# Reading the interface between a minibinder and a DsrE family protein

The target is a DsrE family protein: MAKVAIIVLADTDTHEGLGRVVNAMEAVKEFKDAHDDVQLIFDGAGPKWIPELEKPDHRAHGLYVAVKDRISGACDFCAGAFGVKDQVVACGVKLAGEYDGHPSFKKLVSQGYQVITF

The starting minibinder is: GYHYKYSKEELEEFIRILERLIPELIAEIKSIKDKNDPDYRLAKGFLGNSIDALAIYREQLAKL

Co-folded model of the target and the binder:
């Protein structure tokens, strides 16, 4: 059983960012389908994706539906900095601020998670 | 943590949107002749995911 944390850092405003978030969610789906311990975390610009992907007219919405039960959190500080904190909370995603308002990568690594960033 | 629960009205709206978008994805796929084109493969993936999401929402609505 693999232990993996998939971190979305990519912004929403480029084609590259779309490719990154799709690849990240595909990776989560692969680990989920294999019954691995996989977490999905939105950090940096990543929290902006949550309200976008929640819209059913977004092309990647269905992929998001397949993986959103593995979301463990979104960066509290970053969601604020990018102006999406209320939207993230309204979408039912927990804010993670364990270290200076950010997700604790040290905690993930200490718990045996391999961390992969997109 | 993630926790979400859609209302009846939200489920109905999501179903309407997906019912509109799925034919658009099918048409896009049909318009792409080279099945090795990255756009063909991407659209096929989104179609499958959208069909699955629609089935999930229909099941949730039926239980309300």
């Amino acid at each position: 059983m693999a232990k993996v944390a998939i971190i979305v850092l990519a912004d929403t405003d480029t084609h590259e960012g779309l490719g990154r978030v799709v690849n990240a969610m595909e990776a989560v789906k692969e680990f989920k389908d294999a019954h691995d311990d996989v977490q999905l975390i939105f950090d940096g610009a990543g929290p902006k994706w949550i309200p976008e992907l929640e819209k059913p007219d977004h092309r990647a919405h269905g992929l998001y539906v397949a993986v959103k039960d593995r979301i463990s959190g979104a960066c509290d500080f970053c969601a604020g900095a990018f102006g999406v904190k209320d939207q993230v909370v309204a979408c039912g995603v927990k804010l993670a601020g364990e270290y200076d308002g950010h997700p604790s990568f040290k905690k993930l690594v200490s718990q045996g998670y391999q961390v992969i960033t997109f | 943590g993630y926790h979400y629960k859609y209302s009846k009205e939200e489920l109905e709206e999501f179903i309407r949107i997906l019912e509109r978008l799925i034919p658009e994805l099918i048409a896009e796929i049909k318009s792409i002749k080279d099945k090795n084109d990255p756009d063909y493969r991407l659209a096929k993936g989104f179609l499958g995911n959208s069909i699955d999401a629609l089935a999930i929402y229909r099941e949730q609505l039926a239980k309300l």

Every structure and binding outcome here is a computed prediction, not a measurement.

## The binder's tyrosines and the surroundings of target Arg59

The first candidate makes two edits, Y6F and Y57F. Binder Tyr6, in the N-terminal loop, hydrogen-bonds to target Glu54 and Lys68, while binder Tyr57, on helix 2, hydrogen-bonds to target His61. Consider this pair, which is predicted to worsen binding greatly. No reliable placement on the target emerges. Phenylalanine keeps each ring but lacks the hydroxyl, so the hydrogen bonds probably matter at one or both positions.

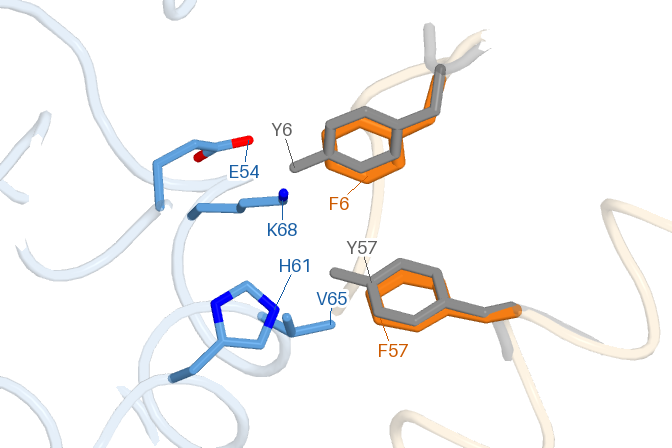
Y6F and Y57F are overlaid on the earlier pose near target Glu54, His61 and Lys68, with old side chains gray, new ones orange and target residues blue. Each close-up shows one of several predicted models, with close polar atoms joined by dashes; only those that persist from model to model count as bonds in the text.

The next candidate makes L25F on helix 1, where the leucine only grazes target Arg59. In this model, the edit appears to leave the binder better at binding the target, and it enters the running best. Phe25 lies against Arg59, and binder Gly1 gains a backbone hydrogen bond to target Ile71. A broad aromatic ring plausibly offers arginine more surface than leucine does.

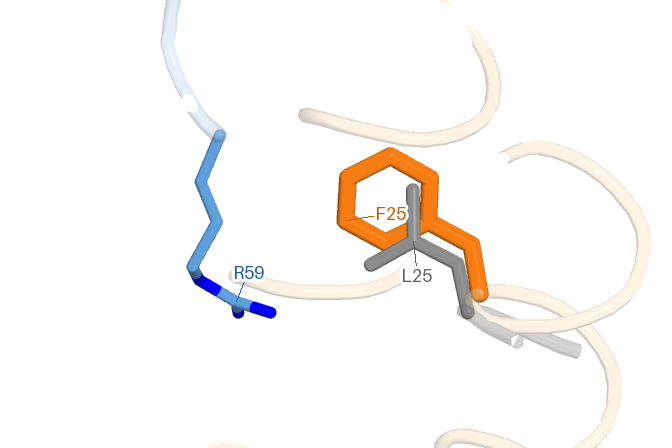
L25F is shown beside target Arg59.

L18F, F25L and E28M all alter helix 1. Binder Leu18 brushes target Pro56, Phe25 rests on target Arg59, and Glu28 forms a salt bridge with that arginine. Taken together, these edits appear to disfavor predicted binding strongly. The binder's position becomes uncertain. Removing both the ring and the negative charge beside Arg59 is a likely cause, though the extra bulk at position 18 may contribute.

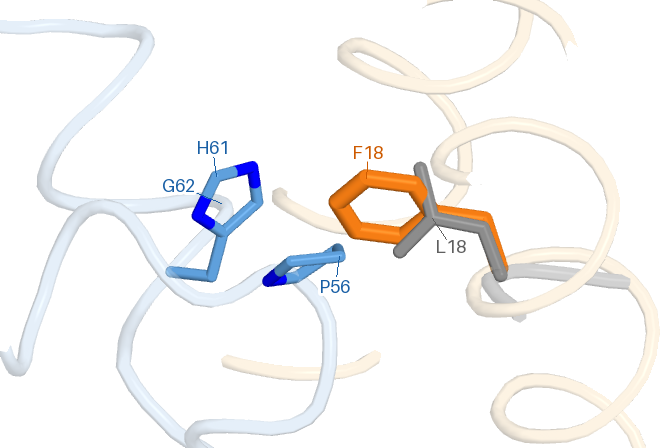
L18F is overlaid on the earlier pose near target Pro56, His61 and Gly62.

## Helix 2 and the N-terminal loop

N49Y replaces a helix 2 asparagine that sits against target Gly62 and Leu63. In the prediction, this variant looks like a much worse binder than the running best. Tyr49 keeps those neighbors and hydrogen-bonds to target Glu26, and binder Tyr4 gains contact with target Lys68. However, binder Gly1 loses its backbone hydrogen bonds to target Ile71, Ser72 and Lys94. The larger side chain may shift the binder, so that a local gain costs contacts elsewhere.

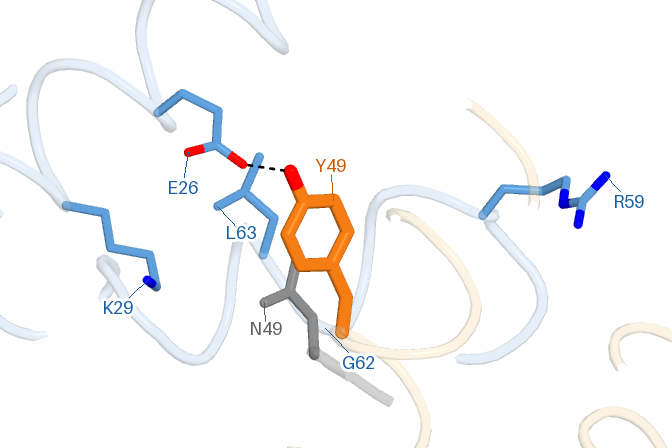
N49Y is shown with target Glu26, Gly62 and Leu63.

Another candidate combines Y2I, N49M and A53F. Binder Tyr2 hydrogen-bonds to target Lys68, touches target Gly92 and Val93, and pairs its backbone with target Ile71. On helix 2, Asn49 meets target Gly62 and Leu63, and Ala53 meets target Val65. If you make these edits, predicted binding goes down sharply. No dependable complex is available to inspect. Losing the Tyr2 hydroxyl and crowding Val65 are both plausible causes, but the edits cannot be separated.

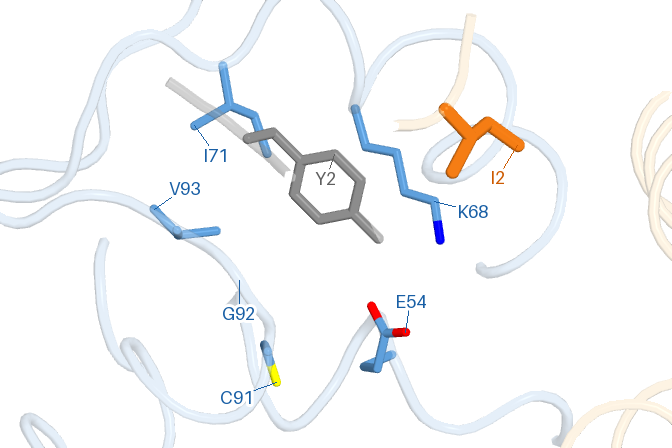
Y2I is overlaid on the earlier pose near target Lys68, Ile71, Gly92 and Val93.

A53I changes only the binder alanine facing target Val65. With it in place, the binder is expected to bind far less well. The model cannot settle on a bound arrangement. Alanine's methyl group probably lets helix 2 approach closely, whereas isoleucine branches right next to the backbone and needs more room.

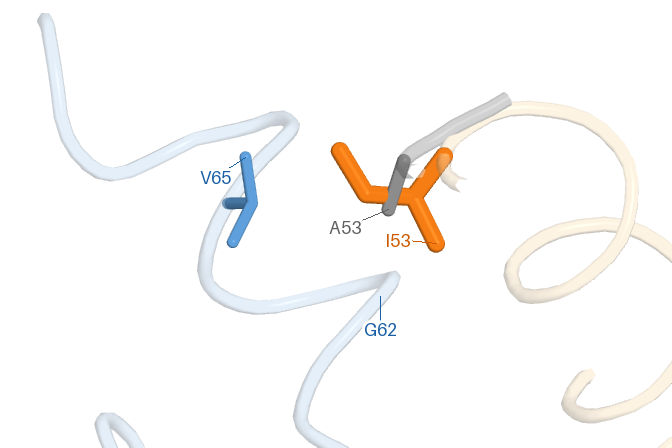
A53I is shown with target Gly62 and Val65.

Y4V and Y57N replace binder Tyr4, which lies against target Cys91 and Gly92, and binder Tyr57, the hydrogen-bond partner of target His61. Consider this combination, which greatly weakens computed binding. Where the binder sits is now unclear. Valine offers less surface than tyrosine, and asparagine may be too short to reach His61, so either edit could be responsible.

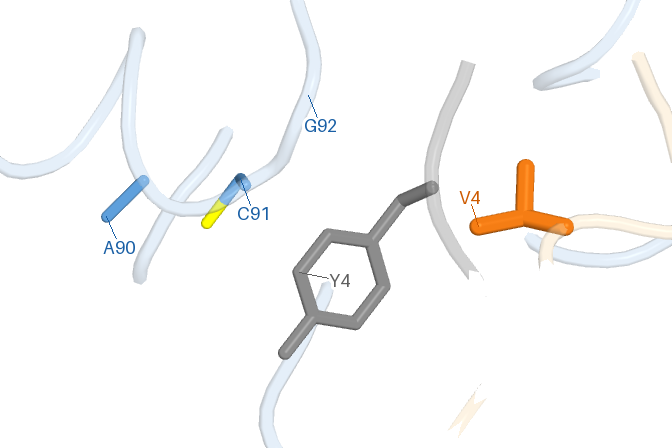
Y4V is overlaid on the earlier pose near target Ala90, Cys91 and Gly92.

The next candidate pairs L42N with N49Y on helix 2. Binder Leu42 scarcely reaches target Val22, and Asn49 contacts target Gly62 and Leu63. In this model, the pair appears to leave the binder better at binding, and both edits join L25F in the running best.

Binder Asn42 hydrogen-bonds to target Arg59. Binder Tyr49 hydrogen-bonds to target Glu26 and nestles among target Glu26, Lys29, Gly62 and Leu63, while the binder's Gly1 backbone bonds survive. Only L42N distinguishes this candidate from N49Y alone, so it makes the difference when Tyr49 is present, perhaps by steadying helix 2. Its effect without Tyr49 is untested.

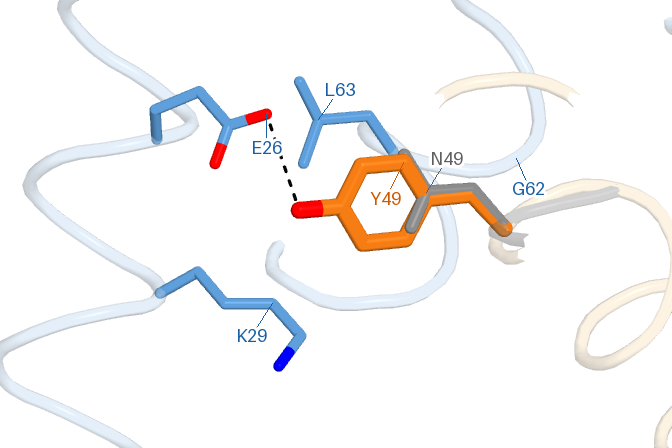
N49Y is shown with target Glu26, Lys29, Gly62 and Leu63.

G1L and Y57I change binder Gly1, whose backbone bonds to target Ile71, Ser72 and Lys94, and binder Tyr57, which bonds to target His61. Taken together, they appear to disfavor modelled binding heavily. No trustworthy placement results. Isoleucine cannot supply the His61 hydrogen bond, and leucine may obstruct the close backbone approach that glycine allows.

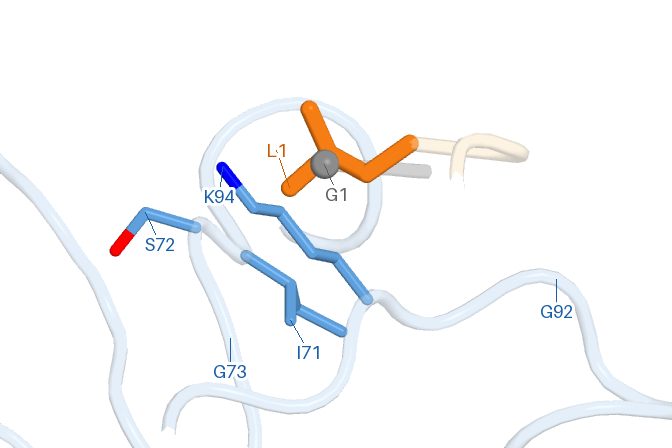
G1L is shown with target Ile71, Ser72 and Lys94.

Y2A, L18M and A53F come next. Binder Tyr2 now hydrogen-bonds to target Lys68 and touches target Val93, Leu18 skims target Pro56, and Ala53 faces target Val65. This variant looks, by prediction, like a far worse binder than the running best. Its contacts cannot be assigned reliably. It again removes the Tyr2 ring and enlarges position 53, leaving the same two suspects as the earlier candidate containing A53F.

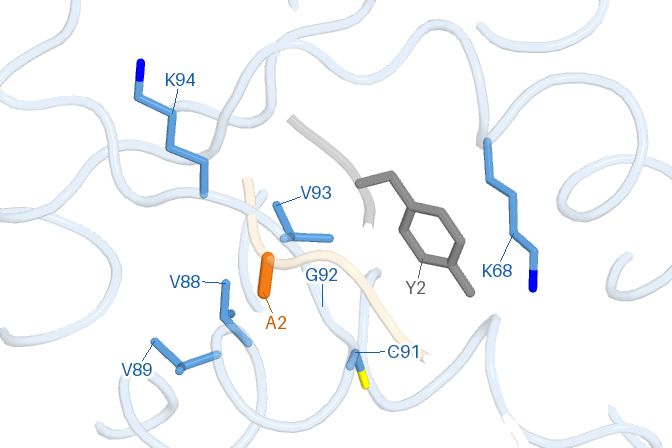
Y2A is overlaid on the earlier pose near target Lys68, Gly92 and Val93.

## The target's stretch from Pro56 to His61

I17L changes a helix 1 isoleucine that rests against target Pro56 and Asp57. If you make this edit, computed binding goes down. Binder Leu17 keeps the Pro56 contact but loses Asp57. The two side chains are the same size and differ in branching, which suggests that shape matters here as well as hydrophobicity.

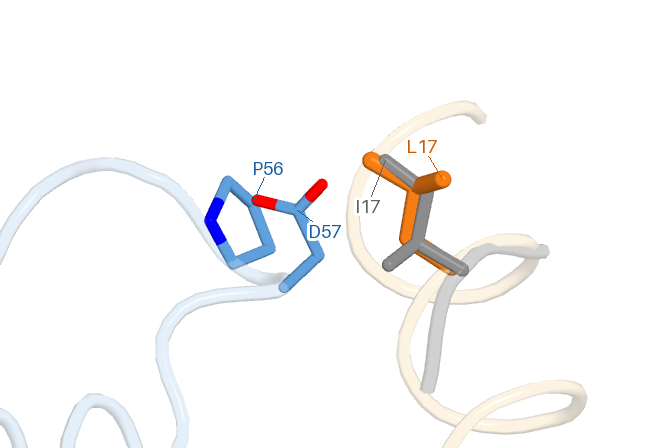
I17L is shown with target Pro56 and Asp57.

F14N, L18V and F46M involve both helices. On helix 1, Phe14 contacts target Pro56 and Leu18 grazes it; on helix 2, Phe46 lies against target Val22, Arg59 and Ala60. With these edits in place, the binder is predicted to bind far better, and all three enter the running best.

Binder Asn14 still meets Pro56, Val18 lightly touches target Pro56 and His61, and Met46 keeps the phenylalanine's partners. Binder Tyr2 regains a backbone bond to target Ile71, while Tyr6 no longer presses against target Glu54, nor Tyr49 against target Lys29. These small shifts do not explain so large a gain. Flexible methionine may fit more comfortably than a rigid ring, but no single edit can be credited.

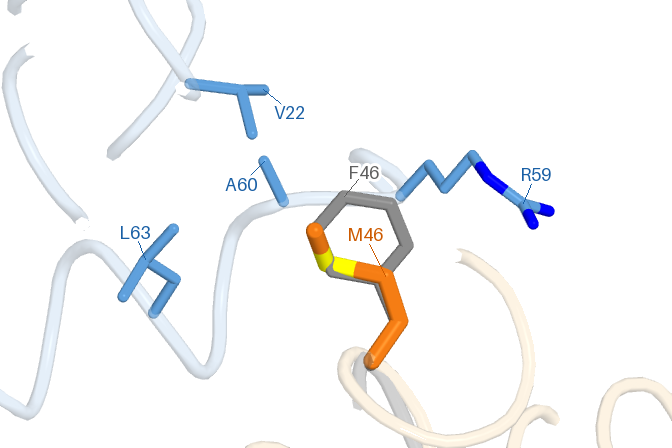
F46M is shown with target Val22, Arg59, Ala60 and Leu63.

I17L is now tried on this new running best, where Ile17 still contacts target Pro56 and Asp57. Consider the edit in this setting, where it worsens predicted binding greatly. Leu17 again misses Asp57, and binder Met46 also loses contact with target Arg59. Seeing the same local loss in two backgrounds supports the inference that isoleucine's shape suits this spot.

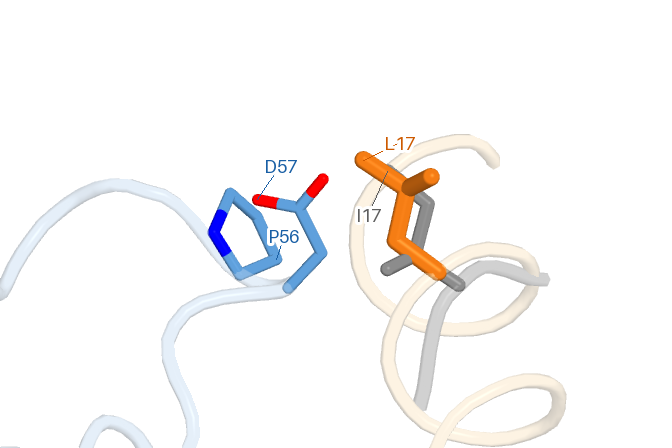
I17L is shown beside target Pro56 and Asp57.

Y57R replaces only the binder tyrosine that hydrogen-bonds to target His61. In this model, it appears to leave the binder much worse at binding. No convincing bound arrangement emerges. Arginine is long and can donate hydrogen bonds, but it is charged and flexible, so the site probably prefers a hydroxyl held in place by a rigid ring.

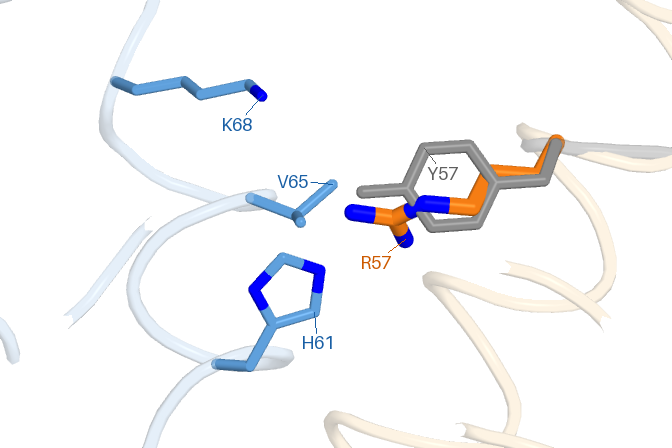
Y57R is overlaid on the earlier pose near target His61, Val65 and Lys68.

G1S, A53M and Y57Q alter binder Gly1, backbone-bonded to target Ile71, Ser72 and Lys94, along with Ala53 beside target Val65 and Tyr57 beside target His61. Taken as a set, they appear to disfavor computed binding strongly. The complex is too uncertain to read. The result fits the effects of enlarging Ala53 or replacing Tyr57 alone, so it says little about serine at position 1.

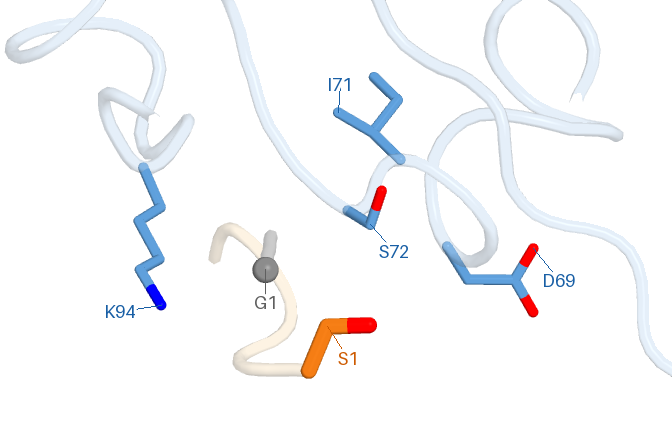
G1S is overlaid on the earlier pose near target Ile71, Ser72 and Lys94.

## Around target Val22, Glu26 and Arg59

Y49P replaces the binder tyrosine that hydrogen-bonds to target Glu26 and lies against target Gly62 and Leu63. The modelled variant looks like a worse binder than the running best. Pro49 retains Gly62 and Leu63 but loses Glu26, and binder Met46 parts from target Val22. The lost contacts may explain this, and proline, lacking a backbone NH, may also distort helix 2.

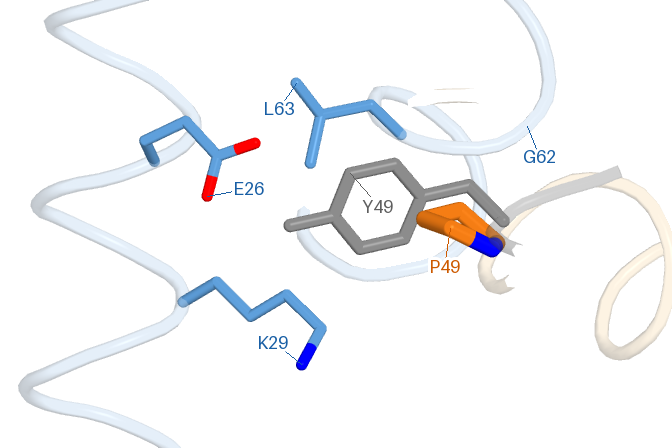
Y49P is shown with target Glu26, Gly62 and Leu63.

E28W replaces the helix 1 glutamate that forms a salt bridge with target Arg59. If you make this edit, predicted binding falls steeply. Trp28 does lie against Arg59, and binder Tyr49 picks up target Lys29. However, binder Asn42 loses its Arg59 hydrogen bond, and binder Met46 loses target Val22 and Arg59. Glutamate plausibly both balances the arginine's charge and holds it where other binder residues can reach it.

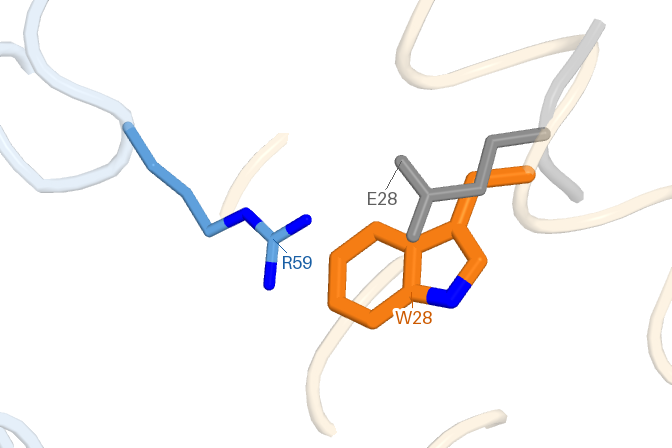
E28W is shown beside target Arg59.

G1W, V18K and M46E span the binder's loop and both helices. Gly1 bonds to the backbone of target Ile71, Ser72 and Lys94, Val18 brushes target Pro56 and His61, and Met46 contacts target Val22, Arg59 and Ala60. With these edits in place, the binder is expected to bind far worse. It has no dependable placement. Tryptophan may crowd the backbone pairing, and the new charges may sit poorly against nonpolar surface, but their separate effects are unknown.

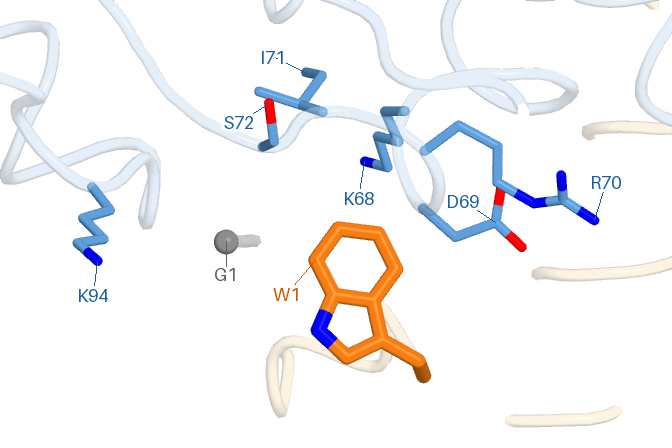
G1W is overlaid on the earlier pose near target Ile71, Ser72 and Lys94.

## The interface as a whole

The best design overall carries F14N, L18V, L25F, L42N, F46M and N49Y, and is predicted to bind far better than the start, with a confidently modelled interface.

Its sequence is: GYHYKYSKEELEENIRIVERLIPEFIAEIKSIKDKNDPDYRNAKGMLGYSIDALAIYREQLAKL

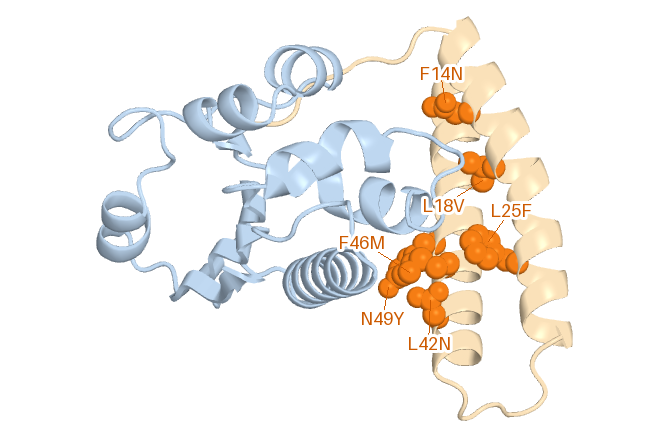
The final complex has the target in pale blue and the binder in pale orange, with side chains that differ from the start as orange spheres.

The predictions favor a binder loop that pairs its backbone with target Ile71, Ser72, Gly92 and Lys94, using Gly1, Tyr2 and His3. The loop's tyrosines add hydrogen bonds to target Glu54 and Lys68 and contact with target Cys91. These loop residues are changed only in combinations, if at all, so their individual importance is less certain.

Around target Arg59, the predictions favor complementary binder side chains: an aromatic ring at 25, a negative charge at 28, a small polar amide at 42 and a nonpolar side chain such as methionine at 46. Target Pro56 and Asp57 suit isoleucine at binder position 17, flanked by Asn14 and Leu21. On helix 2, the favored pattern is Tyr49 reaching target Glu26 when Asn42 accompanies it, a small alanine at 53 against target Val65, and Tyr57 bonding to target His61.

The predictions argue against bulk at binder position 53, leucine at 17, proline at 49, replacing Tyr57, and trading the Glu28 salt bridge for nonpolar contact.